Engineer: The surface this antibody Fv covers on a GntR family transcriptional regulator from Eubacteriales takes in a loop near the N-terminus and two helices with the turn between them.

The target: MFSIDFRNPKPIYEQLSDSIEKLAIKGILKPDEQLPSVRQLAMELSINPNTIQRAYTALESKGITYSVKGRGSFICPNCKDAINNRLENIKNEIQKLVYEARDIGATDDLISSWIK

The starting Fv: VH: DVQLQESGPSLVKPSQTLSLTCSVTGDYVRSDEWSWIRKFPGNRLEYMGYVLDPDDTDYNPSLKSRISITRDTSKNQYYLDLNSVTTEDTATYYCANNDRLYWGQGTLVTVSA VL: DIVLTQSPATLSVTPGNSVSLSCRASQSIDKILHWYQQKSHESPRLLIKYASKLESGIPSRFRGRGRGTRFRLSINSVETEDFGMYFCQQNDEQPLTFGGGTKLEIK

Predicted structure:
Amino acid sequence: MFSIDFRNPKPIYEQLSDSIEKLAIKGILKPDEQLPSVRQLAMELSINPNTIQRAYTALESKGITYSVKGRGSFICPNCKDAINNRLENIKNEIQKLVYEARDIGATDDLISSWIK
Amino acid sequence: DVQLQESGPSLVKPSQTLSLTCSVTGDYVRSDEWSWIRKFPGNRLEYMGYVLDPDDTDYNPSLKSRISITRDTSKNQYYLDLNSVTTEDTATYYCANNDRLYWGQGTLVTVSA
Amino acid sequence: DIVLTQSPATLSVTPGNSVSLSCRASQSIDKILHWYQQKSHESPRLLIKYASKLESGIPSRFRGRGRGTRFRLSINSVETEDFGMYFCQQNDEQPLTFGGGTKLEIK
Repeated sequence: MFSIDFRNPKPIYEQLSDSIEKLAIKGILKPDEQLPSVRQLAMELSINPNTIQRAYTALESKGITYSVKGRGSFICPNCKDAINNRLENIKNEIQKLVYEARDIGATDDLISSWIK
Repeated sequence: DVQLQESGPSLVKPSQTLSLTCSVTGDYVRSDEWSWIRKFPGNRLEYMGYVLDPDDTDYNPSLKSRISITRDTSKNQYYLDLNSVTTEDTATYYCANNDRLYWGQGTLVTVSA
Repeated sequence: DIVLTQSPATLSVTPGNSVSLSCRASQSIDKILHWYQQKSHESPRLLIKYASKLESGIPSRFRGRGRGTRFRLSINSVETEDFGMYFCQQNDEQPLTFGGGTKLEIK
């Protein structure tokens, strides 16, 4: 389900939390679906349990998952806020790149042609 | 290939601070639990703690507030400081990575008057 | 702290015979246990991770088993290079802890 690239300089816990976030946004991980326990995922991926816990903590702080004491972590049924935040960040990055392209001489027609 | 190499003094006097450096090649000192482990005479291993990016540390309670583990990503190194040492701190000290399970070669530190 | 108890403390064996080393945890650690070999004047060498996963480059004569509180490391047909110390280590709960070791020596 998840793949971790140990050669990637991106932290392992960020790779994991980003992967789970993408699956939740795409609907592959469904609303209220329970994530594997920290121990279970650590064994499956051969990753330090603390690193799994950091990924789960990050997901919860982003509003992608919620916790139920004694039962584990679950996909939030409404990821709207997380989706909107992700889209807003993507918008800002696109605008930054467009500004950079214009600064080196790209026309609006050229930039628009990159969007299909 | 990843290599971890300990360096520092081989002899430290009681009550002084033991300071060691771990130099890492083939990987980046960030994103992982970079740790120190020591082996006492008699082959007992003791986990000392780790430092994690960003400045997240966790120490074995047995060392109380005597221990500090820090890093310098620009040098690709991390460090152990152990305060107020006694002869009971005589051990071989290893740097290690808790996530990828790398170990350094170890350095013997003797605490003696 | 999770206590790991290794037995026997010393195991004498003639090369070619098989041995089994034991590690018992004071509470369940599921399969979050690693086995290391350490020869004189060397750093620990990872053999088995997560109770049963053989590390790359380790001969297949090494096998790990166990879950919960009881773990075993088996060495089929011991070779002369296998003599040394063997440690188990848990990574389920901080602080990480090690067993007291089993010395494997020539009989």

How do they meet?

Analyst: All structures and outcomes here are computed, not measured. Numbering is sequential along each chain, with H: and L: marking the heavy and light chains and no prefix for the target. The heavy chain covers Phe6, Pro9, Pro11 and Arg54, the light chain covers Arg39, Met43 and Ser46, and both reach Asn48. Each mutant is compared with the template, the best design so far.

Engineer: What does L:Ser28Thr/L:Ile32Val/L:Tyr50Ser do?

Analyst: The backbone of L:Ser28 hydrogen-bonds to Arg39, and L:Ile32 rests against Arg39 and Pro49. L:Tyr50 covers Met43 and Ser46 and bonds to the Ile47 and Asn48 backbone. The mutant is predicted to be very harmful, with no reliable binding geometry. Shrinking two packing side chains may leave gaps.

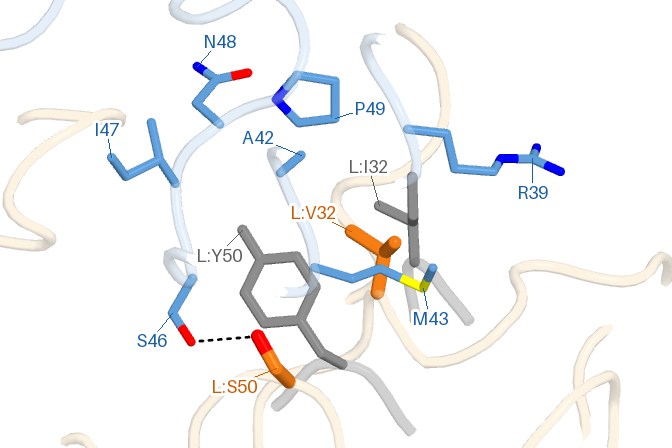
L:Tyr50Ser/L:Ile32Val near Arg39, Met43 and Asn48, with old side chains gray, new ones orange and target residues blue. The close-ups each come from a single predicted structure, whose polar contacts are dashed; only those that persist from model to model count as bonds in the text.

Engineer: And H:Asp56Gln/L:Asp30Ile/L:Tyr50Glu?

Analyst: H:Asp56 grazes Arg54, while L:Asp30 and L:Tyr50 both lie against Met43. These replacements are predicted to be severely harmful, leaving the Fv's placement uncertain. A carboxylate may be a poor substitute for a ring beside methionine, though its effect isn't isolated.

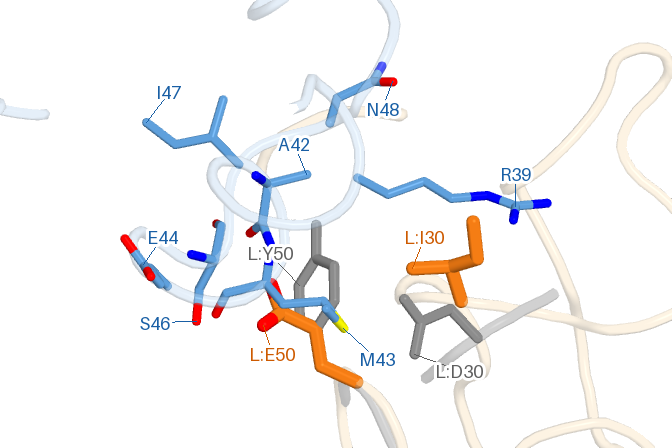
L:Tyr50Glu/L:Asp30Ile overlaid on the template's pose, near Arg39, Met43 and Ser46.

Engineer: What about L:Lys31Gly?

Analyst: The lysine leans on Met43. Removing its side chain is predicted to be helpful, and this becomes the template. Glycine only brushes Met43, while L:Lys53 gains a hydrogen bond to the Glu44 backbone. Less bulk may let the light chain settle against this helix.

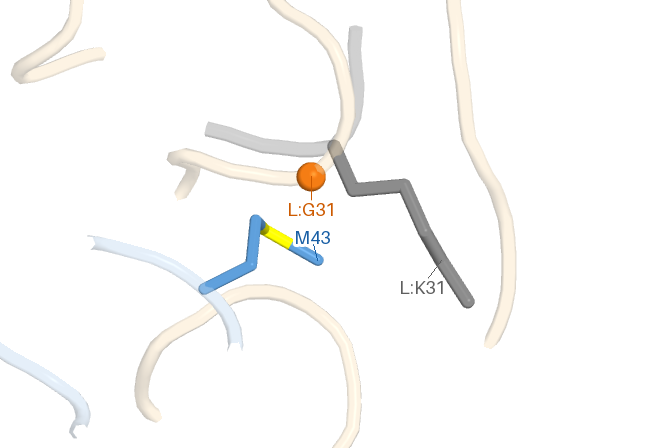
L:Lys31Gly beside Met43.

Engineer: How does H:Leu52Phe/L:Gln94Tyr fare?

Analyst: H:Leu52 sits against Arg54, and L:Gln94 scarcely reaches Asn50. The pair is predicted to be helpful and is carried forward. Phenylalanine contacts both Tyr13 and Arg54, while the new tyrosine lies on Asn50 and hydrogen-bonds to Asn48. H:Tyr50 gains a bond to Asn50, though L:Ile32 leaves Arg39. Either ring could help by filling spare space.

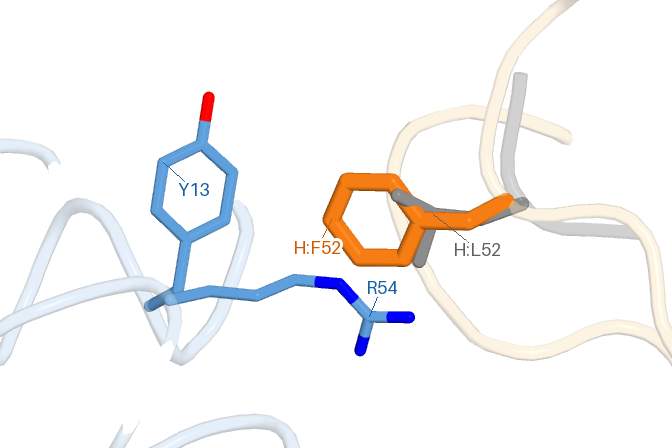
H:Leu52Phe with Tyr13 and Arg54.

Engineer: And H:Asp27Ser?

Analyst: This aspartate has no lasting target contact. The replacement is predicted to be harmless but no improvement, so the template stays. Serine makes no steady contact either. L:Ile32 regains Arg39 while H:Arg30 loses Pro9, shifts that may cancel.

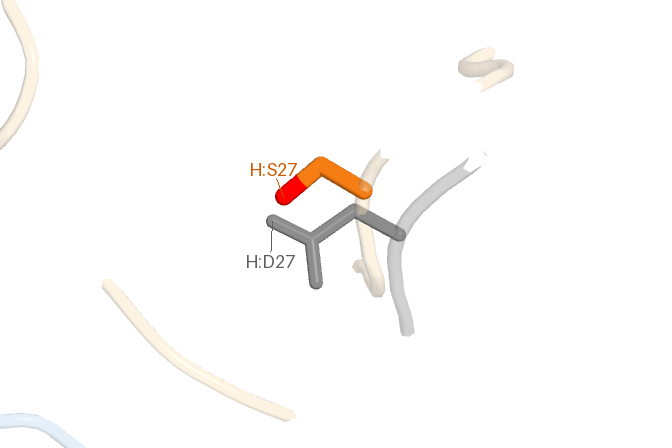
H:Asp27Ser, with no target residue close enough to draw.

Engineer: What comes of H:Leu101Pro/L:Tyr50Pro/L:Asn91Ser?

Analyst: H:Leu101 has no steady partner, and L:Asn91 skims Asn48 and Pro49. L:Tyr50 now rests on Ser46 and Ile47, keeping its backbone bonds. The combination is predicted to be helpful, giving a new template. L:Pro50 fits against Met43 and Ser46, L:Ser91 hydrogen-bonds to Asn48, and H:Pro101 stays clear. H:Asn98 and H:Asp99 gain bonds to Asn48 as H:Glu33 loses one, and H:Asp32 bonds to the Ile12 backbone. Smaller residues may let both chains close around Asn48, but no single replacement can take the credit.

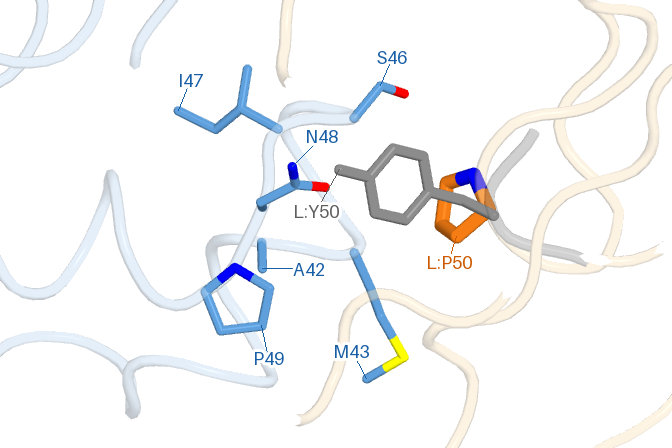
L:Tyr50Pro near Met43, Ser46 and Asn48.

Engineer: What about H:Arg30Glu/H:Phe52Asp/L:Pro50Tyr?

Analyst: H:Arg30 bonds to the Pro9 backbone and lies on Pro11. H:Phe52 covers Tyr13 and Arg54, and L:Pro50 meets Met43 and Ser46. This set is predicted to be highly harmful, and no trustworthy complex emerges. Two new acids may sacrifice packing, and the original tyrosine may no longer fit.

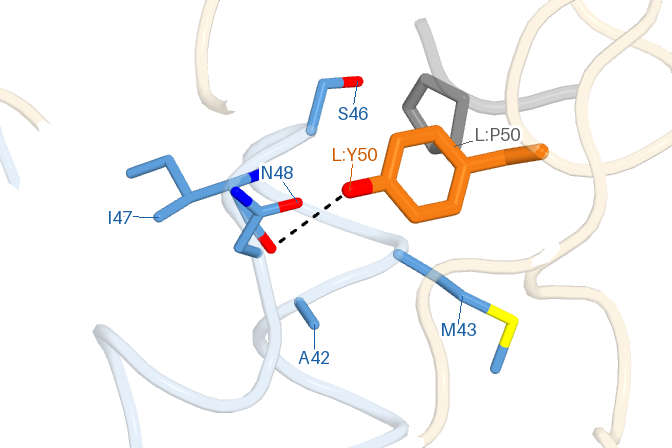
L:Pro50Tyr near Met43, Ser46 and Ile47.

Engineer: And H:Arg30Val?

Analyst: That removes the arginine touching Pro9 and Pro11. It is predicted to be harmless, with no gain, and isn't kept. Valine nestles against both prolines, so nonpolar contact probably compensates for the lost hydrogen bond.

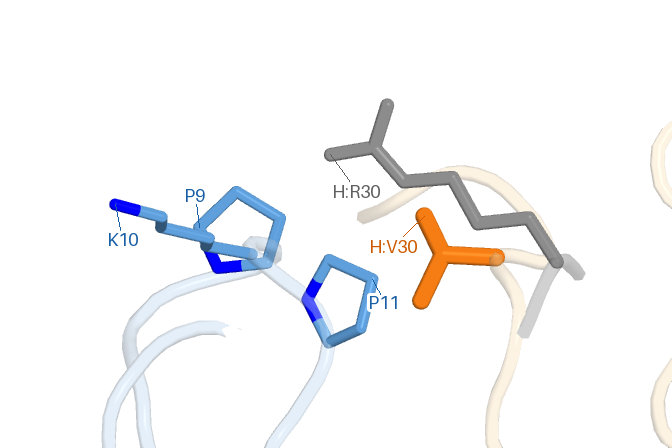
H:Arg30Val beside Pro9, Lys10 and Pro11.

Engineer: How about H:Glu33Asp/H:Asp56His/H:Arg100Leu?

Analyst: Both acids form salt bridges with Arg54, and H:Glu33 also bonds to Asn50. H:Arg100 rests on Ile12 and bonds to the backbone of Phe6, Asn8 and Lys10. Replacing all three is predicted to be very harmful, with no dependable pose. Leucine's side chain cannot donate hydrogen bonds, and shortening one acid while removing the other probably undermines the pairing with Arg54.

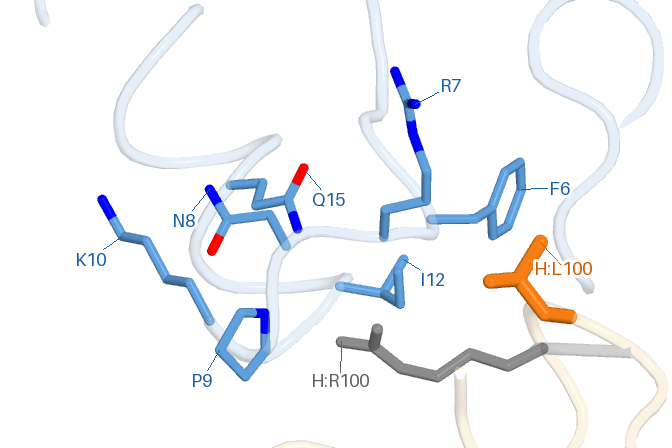
H:Arg100Leu overlaid on the template's pose, near Phe6, Asn8, Lys10 and Ile12.

Engineer: What does H:Asp99Leu do?

Analyst: The aspartate hydrogen-bonds to Thr51 and the Asn48 backbone, fitting against both residues. This replacement alone is predicted to be severely harmful, and the docking becomes uncertain. Leucine has a similar shape but is nonpolar, which likely leaves those polar groups without a partner.

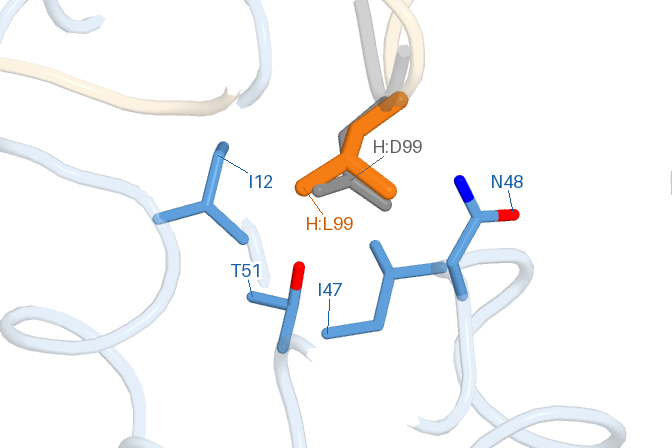
H:Asp99Leu overlaid on the template's pose, near Asn48 and Thr51.

Engineer: And H:Arg30Glu/H:Phe52Tyr/L:Ile32Leu?

Analyst: H:Arg30 meets Pro9 and Pro11, H:Phe52 meets Tyr13 and Arg54, and L:Ile32 meets Met43 and Pro49. The mutant is predicted to be strongly harmful. Glutamate loses touch with the target, tyrosine keeps the ring's contacts, and leucine adds Ala42. L:Lys49 and L:Lys53 lose bonds to Asn48 and Ser46, respectively. Uncovered prolines or a nudged light chain could be responsible.

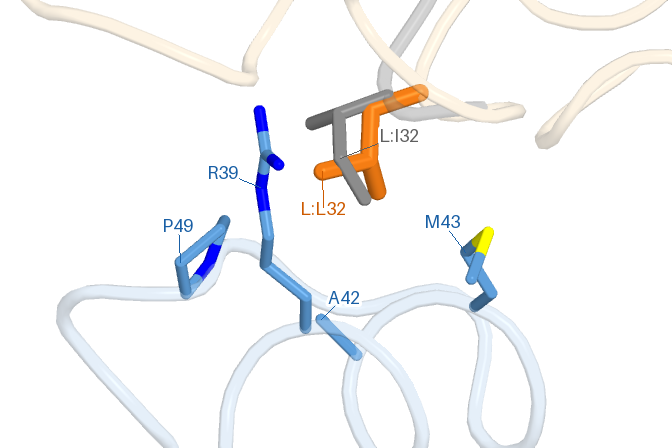
L:Ile32Leu among Arg39, Ala42, Met43 and Pro49.

Engineer: What happens with L:Glu55Gln/L:Leu96Tyr?

Analyst: Neither original residue holds a target contact. The pair is predicted to be harmless, leaving the template unchanged. Glutamine grazes Ser46 and tyrosine grazes Asn48 and Asn50, perhaps too lightly to matter.

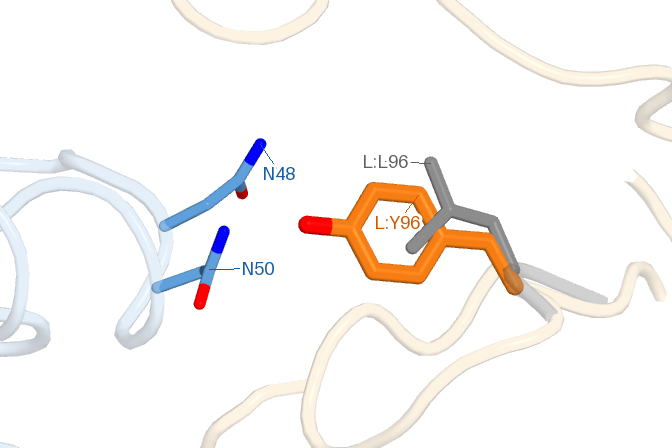
L:Leu96Tyr near Asn48 and Asn50.

Engineer: And H:Arg30Tyr/H:Phe52Leu/L:Gly31Tyr?

Analyst: The arginine contacts Pro9 and Pro11, the phenylalanine spans Tyr13 and Arg54, and the glycine just reaches Met43. Together the replacements are predicted to be harmful. H:Tyr30 keeps both prolines covered, but H:Leu52 loses Tyr13, and L:Tyr31 lies on Met43 while L:Ile32 loses it. Lost aromatic packing and crowding at Met43 are plausible causes.

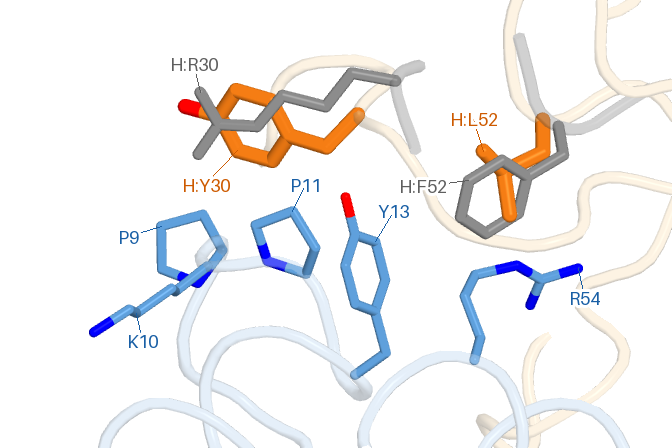
H:Arg30Tyr/H:Phe52Leu with Pro9, Pro11, Tyr13 and Arg54.

Engineer: How does H:Thr57Lys/H:Pro101Leu/L:Gly31Lys fare?

Analyst: Neither heavy-chain residue steadily touches the target, and L:Gly31 only brushes Met43. The result is predicted to be very harmful. H:Lys57 and H:Leu101 stay clear, while L:Lys31 returns to Met43. H:Asp32 loses its bond to Ile12, and H:Asn98 and L:Lys49 lose theirs to Asn48. This fits the earlier preference for glycine, and the proline may also help shape its loop.

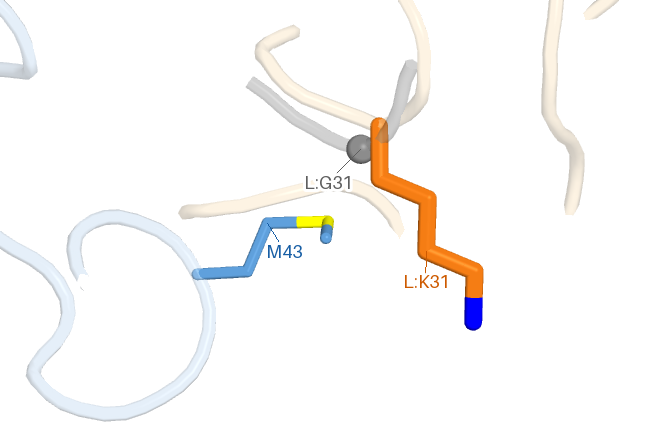
L:Gly31Lys beside Met43.

Engineer: What about H:Asp99Thr?

Analyst: This is the aspartate bonded to Thr51 and the Asn48 backbone. Threonine is predicted to be highly harmful, giving no credible binding geometry. Polarity alone seems insufficient, so the site probably needs aspartate's charge or reach.

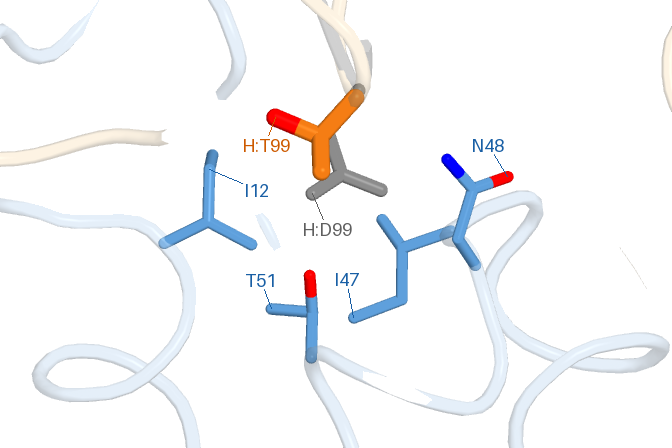
H:Asp99Thr overlaid on the template's pose, near Asn48 and Thr51.

Engineer: And H:Tyr28His/H:Tyr102Trp?

Analyst: H:Tyr28 rests on Pro9, and H:Tyr102 skims Phe6. Exchanging these rings is predicted to be harmless, without benefit, so the template stands. Histidine lets go of Pro9, and tryptophan still only skims Phe6. The H:Tyr28 contact may therefore be dispensable.

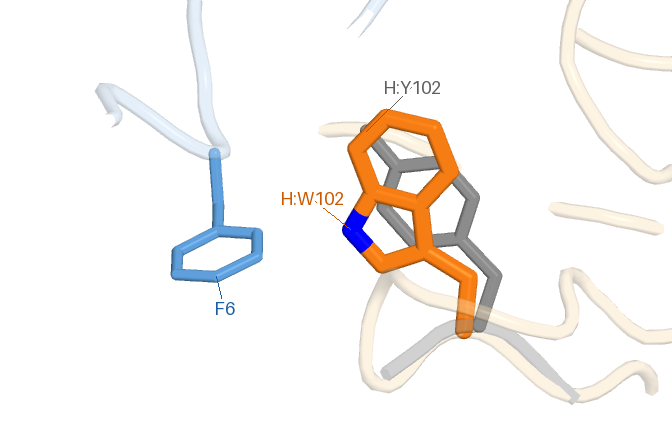
H:Tyr102Trp beside Phe6.

Engineer: What comes of H:Asp27Ser/H:Arg30Val/L:Glu55Gln?

Analyst: In this template H:Asp27 touches Pro9, H:Arg30 engages Pro9 and Pro11, and L:Glu55 has no steady partner. The trio is predicted to be helpful and becomes the template. Valine covers both prolines, while serine and glutamine graze Pro9 and Ser46, respectively. H:Arg100 and H:Pro101 gain packing against Phe6, and L:Lys49 takes over from L:Pro50 against Ser46. Each replacement also appears in a neutral mutant, so small adjustments seem to pay off together.

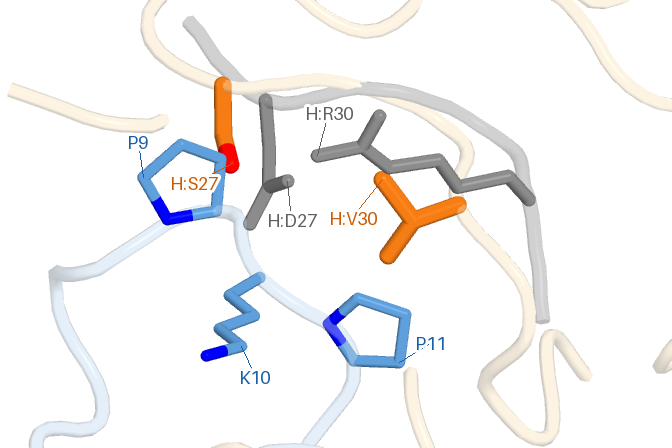
H:Arg30Val/H:Asp27Ser near Pro9, Lys10 and Pro11.

Engineer: And H:Asp32Leu/H:Asp99Glu/L:Tyr94Trp?

Analyst: H:Asp32 bonds to the Ile12 backbone, H:Asp99 holds Asn48 and Thr51, and L:Tyr94 lies on Asn50. This mutant is predicted to be severely harmful. Leucine merely brushes Ile12, glutamate keeps only the Thr51 bond, and tryptophan finds no stable contact. H:Val30 also leaves both prolines. Lost backbone bonds probably contribute, with glutamate perhaps too long for its site.

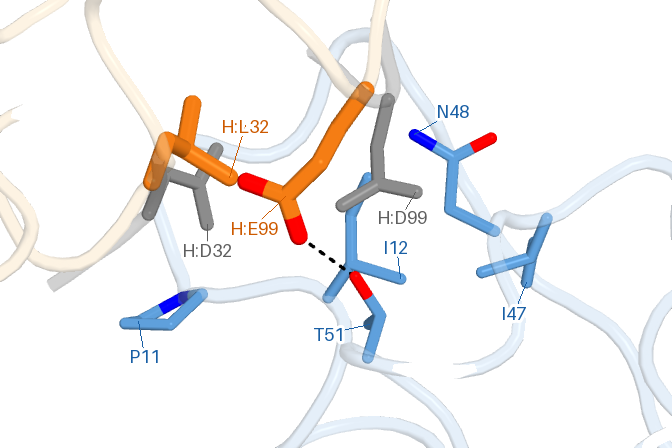
H:Asp99Glu/H:Asp32Leu near Ile12, Asn48 and Thr51.

Engineer: Which design is best overall?

Analyst: It carries H:Asp27Ser/H:Arg30Val/H:Leu52Phe/H:Leu101Pro and L:Lys31Gly/L:Tyr50Pro/L:Glu55Gln/L:Asn91Ser/L:Gln94Tyr. It is predicted to be far better than the start, with a confidently modelled interface.

Its sequence: VH: DVQLQESGPSLVKPSQTLSLTCSVTGSYVVSDEWSWIRKFPGNRLEYMGYVFDPDDTDYNPSLKSRISITRDTSKNQYYLDLNSVTTEDTATYYCANNDRPYWGQGTLVTVSA VL: DIVLTQSPATLSVTPGNSVSLSCRASQSIDGILHWYQQKSHESPRLLIKPASKLQSGIPSRFRGRGRGTRFRLSINSVETEDFGMYFCQQSDEYPLTFGGGTKLEIK

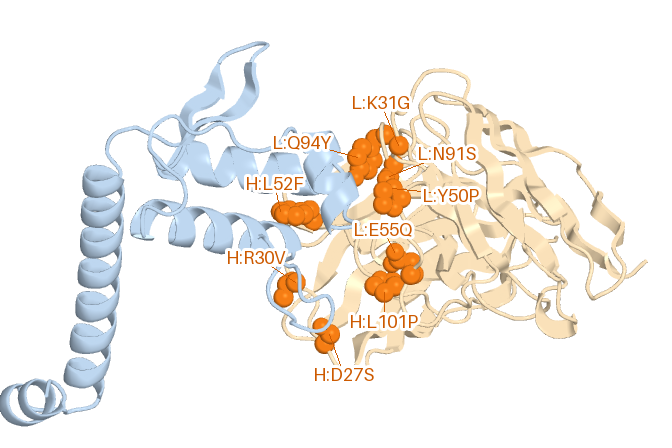
The whole final complex, with the target pale blue, the binder pale orange and side chains that differ from the start as orange spheres.

Engineer: So what does this target want from a binder?

Analyst: The predictions favor closely fitted polar partners around Asn48 and Thr51. The clearest is H:Asp99, joined by a small hydroxyl at L:Ser91. They also favor acids at H:33 and H:56 facing Arg54, and H:Asp32 and H:Arg100 bonding to the target's N-terminal backbone, although that evidence comes from combined replacements.

Around this polar center, the preferred designs place phenylalanine at H:52 against Tyr13 and Arg54, tyrosine at L:94 against Asn50, and a side chain such as valine at H:30 over the prolines. Near Met43 they keep glycine at L:31 and isoleucine at L:32. Proline at L:50 succeeds alongside H:Pro101 and L:Ser91.

The predictions argue against replacing H:Asp99 or adding bulk at L:31 and, less certainly, against acids at H:30, H:52 or L:50.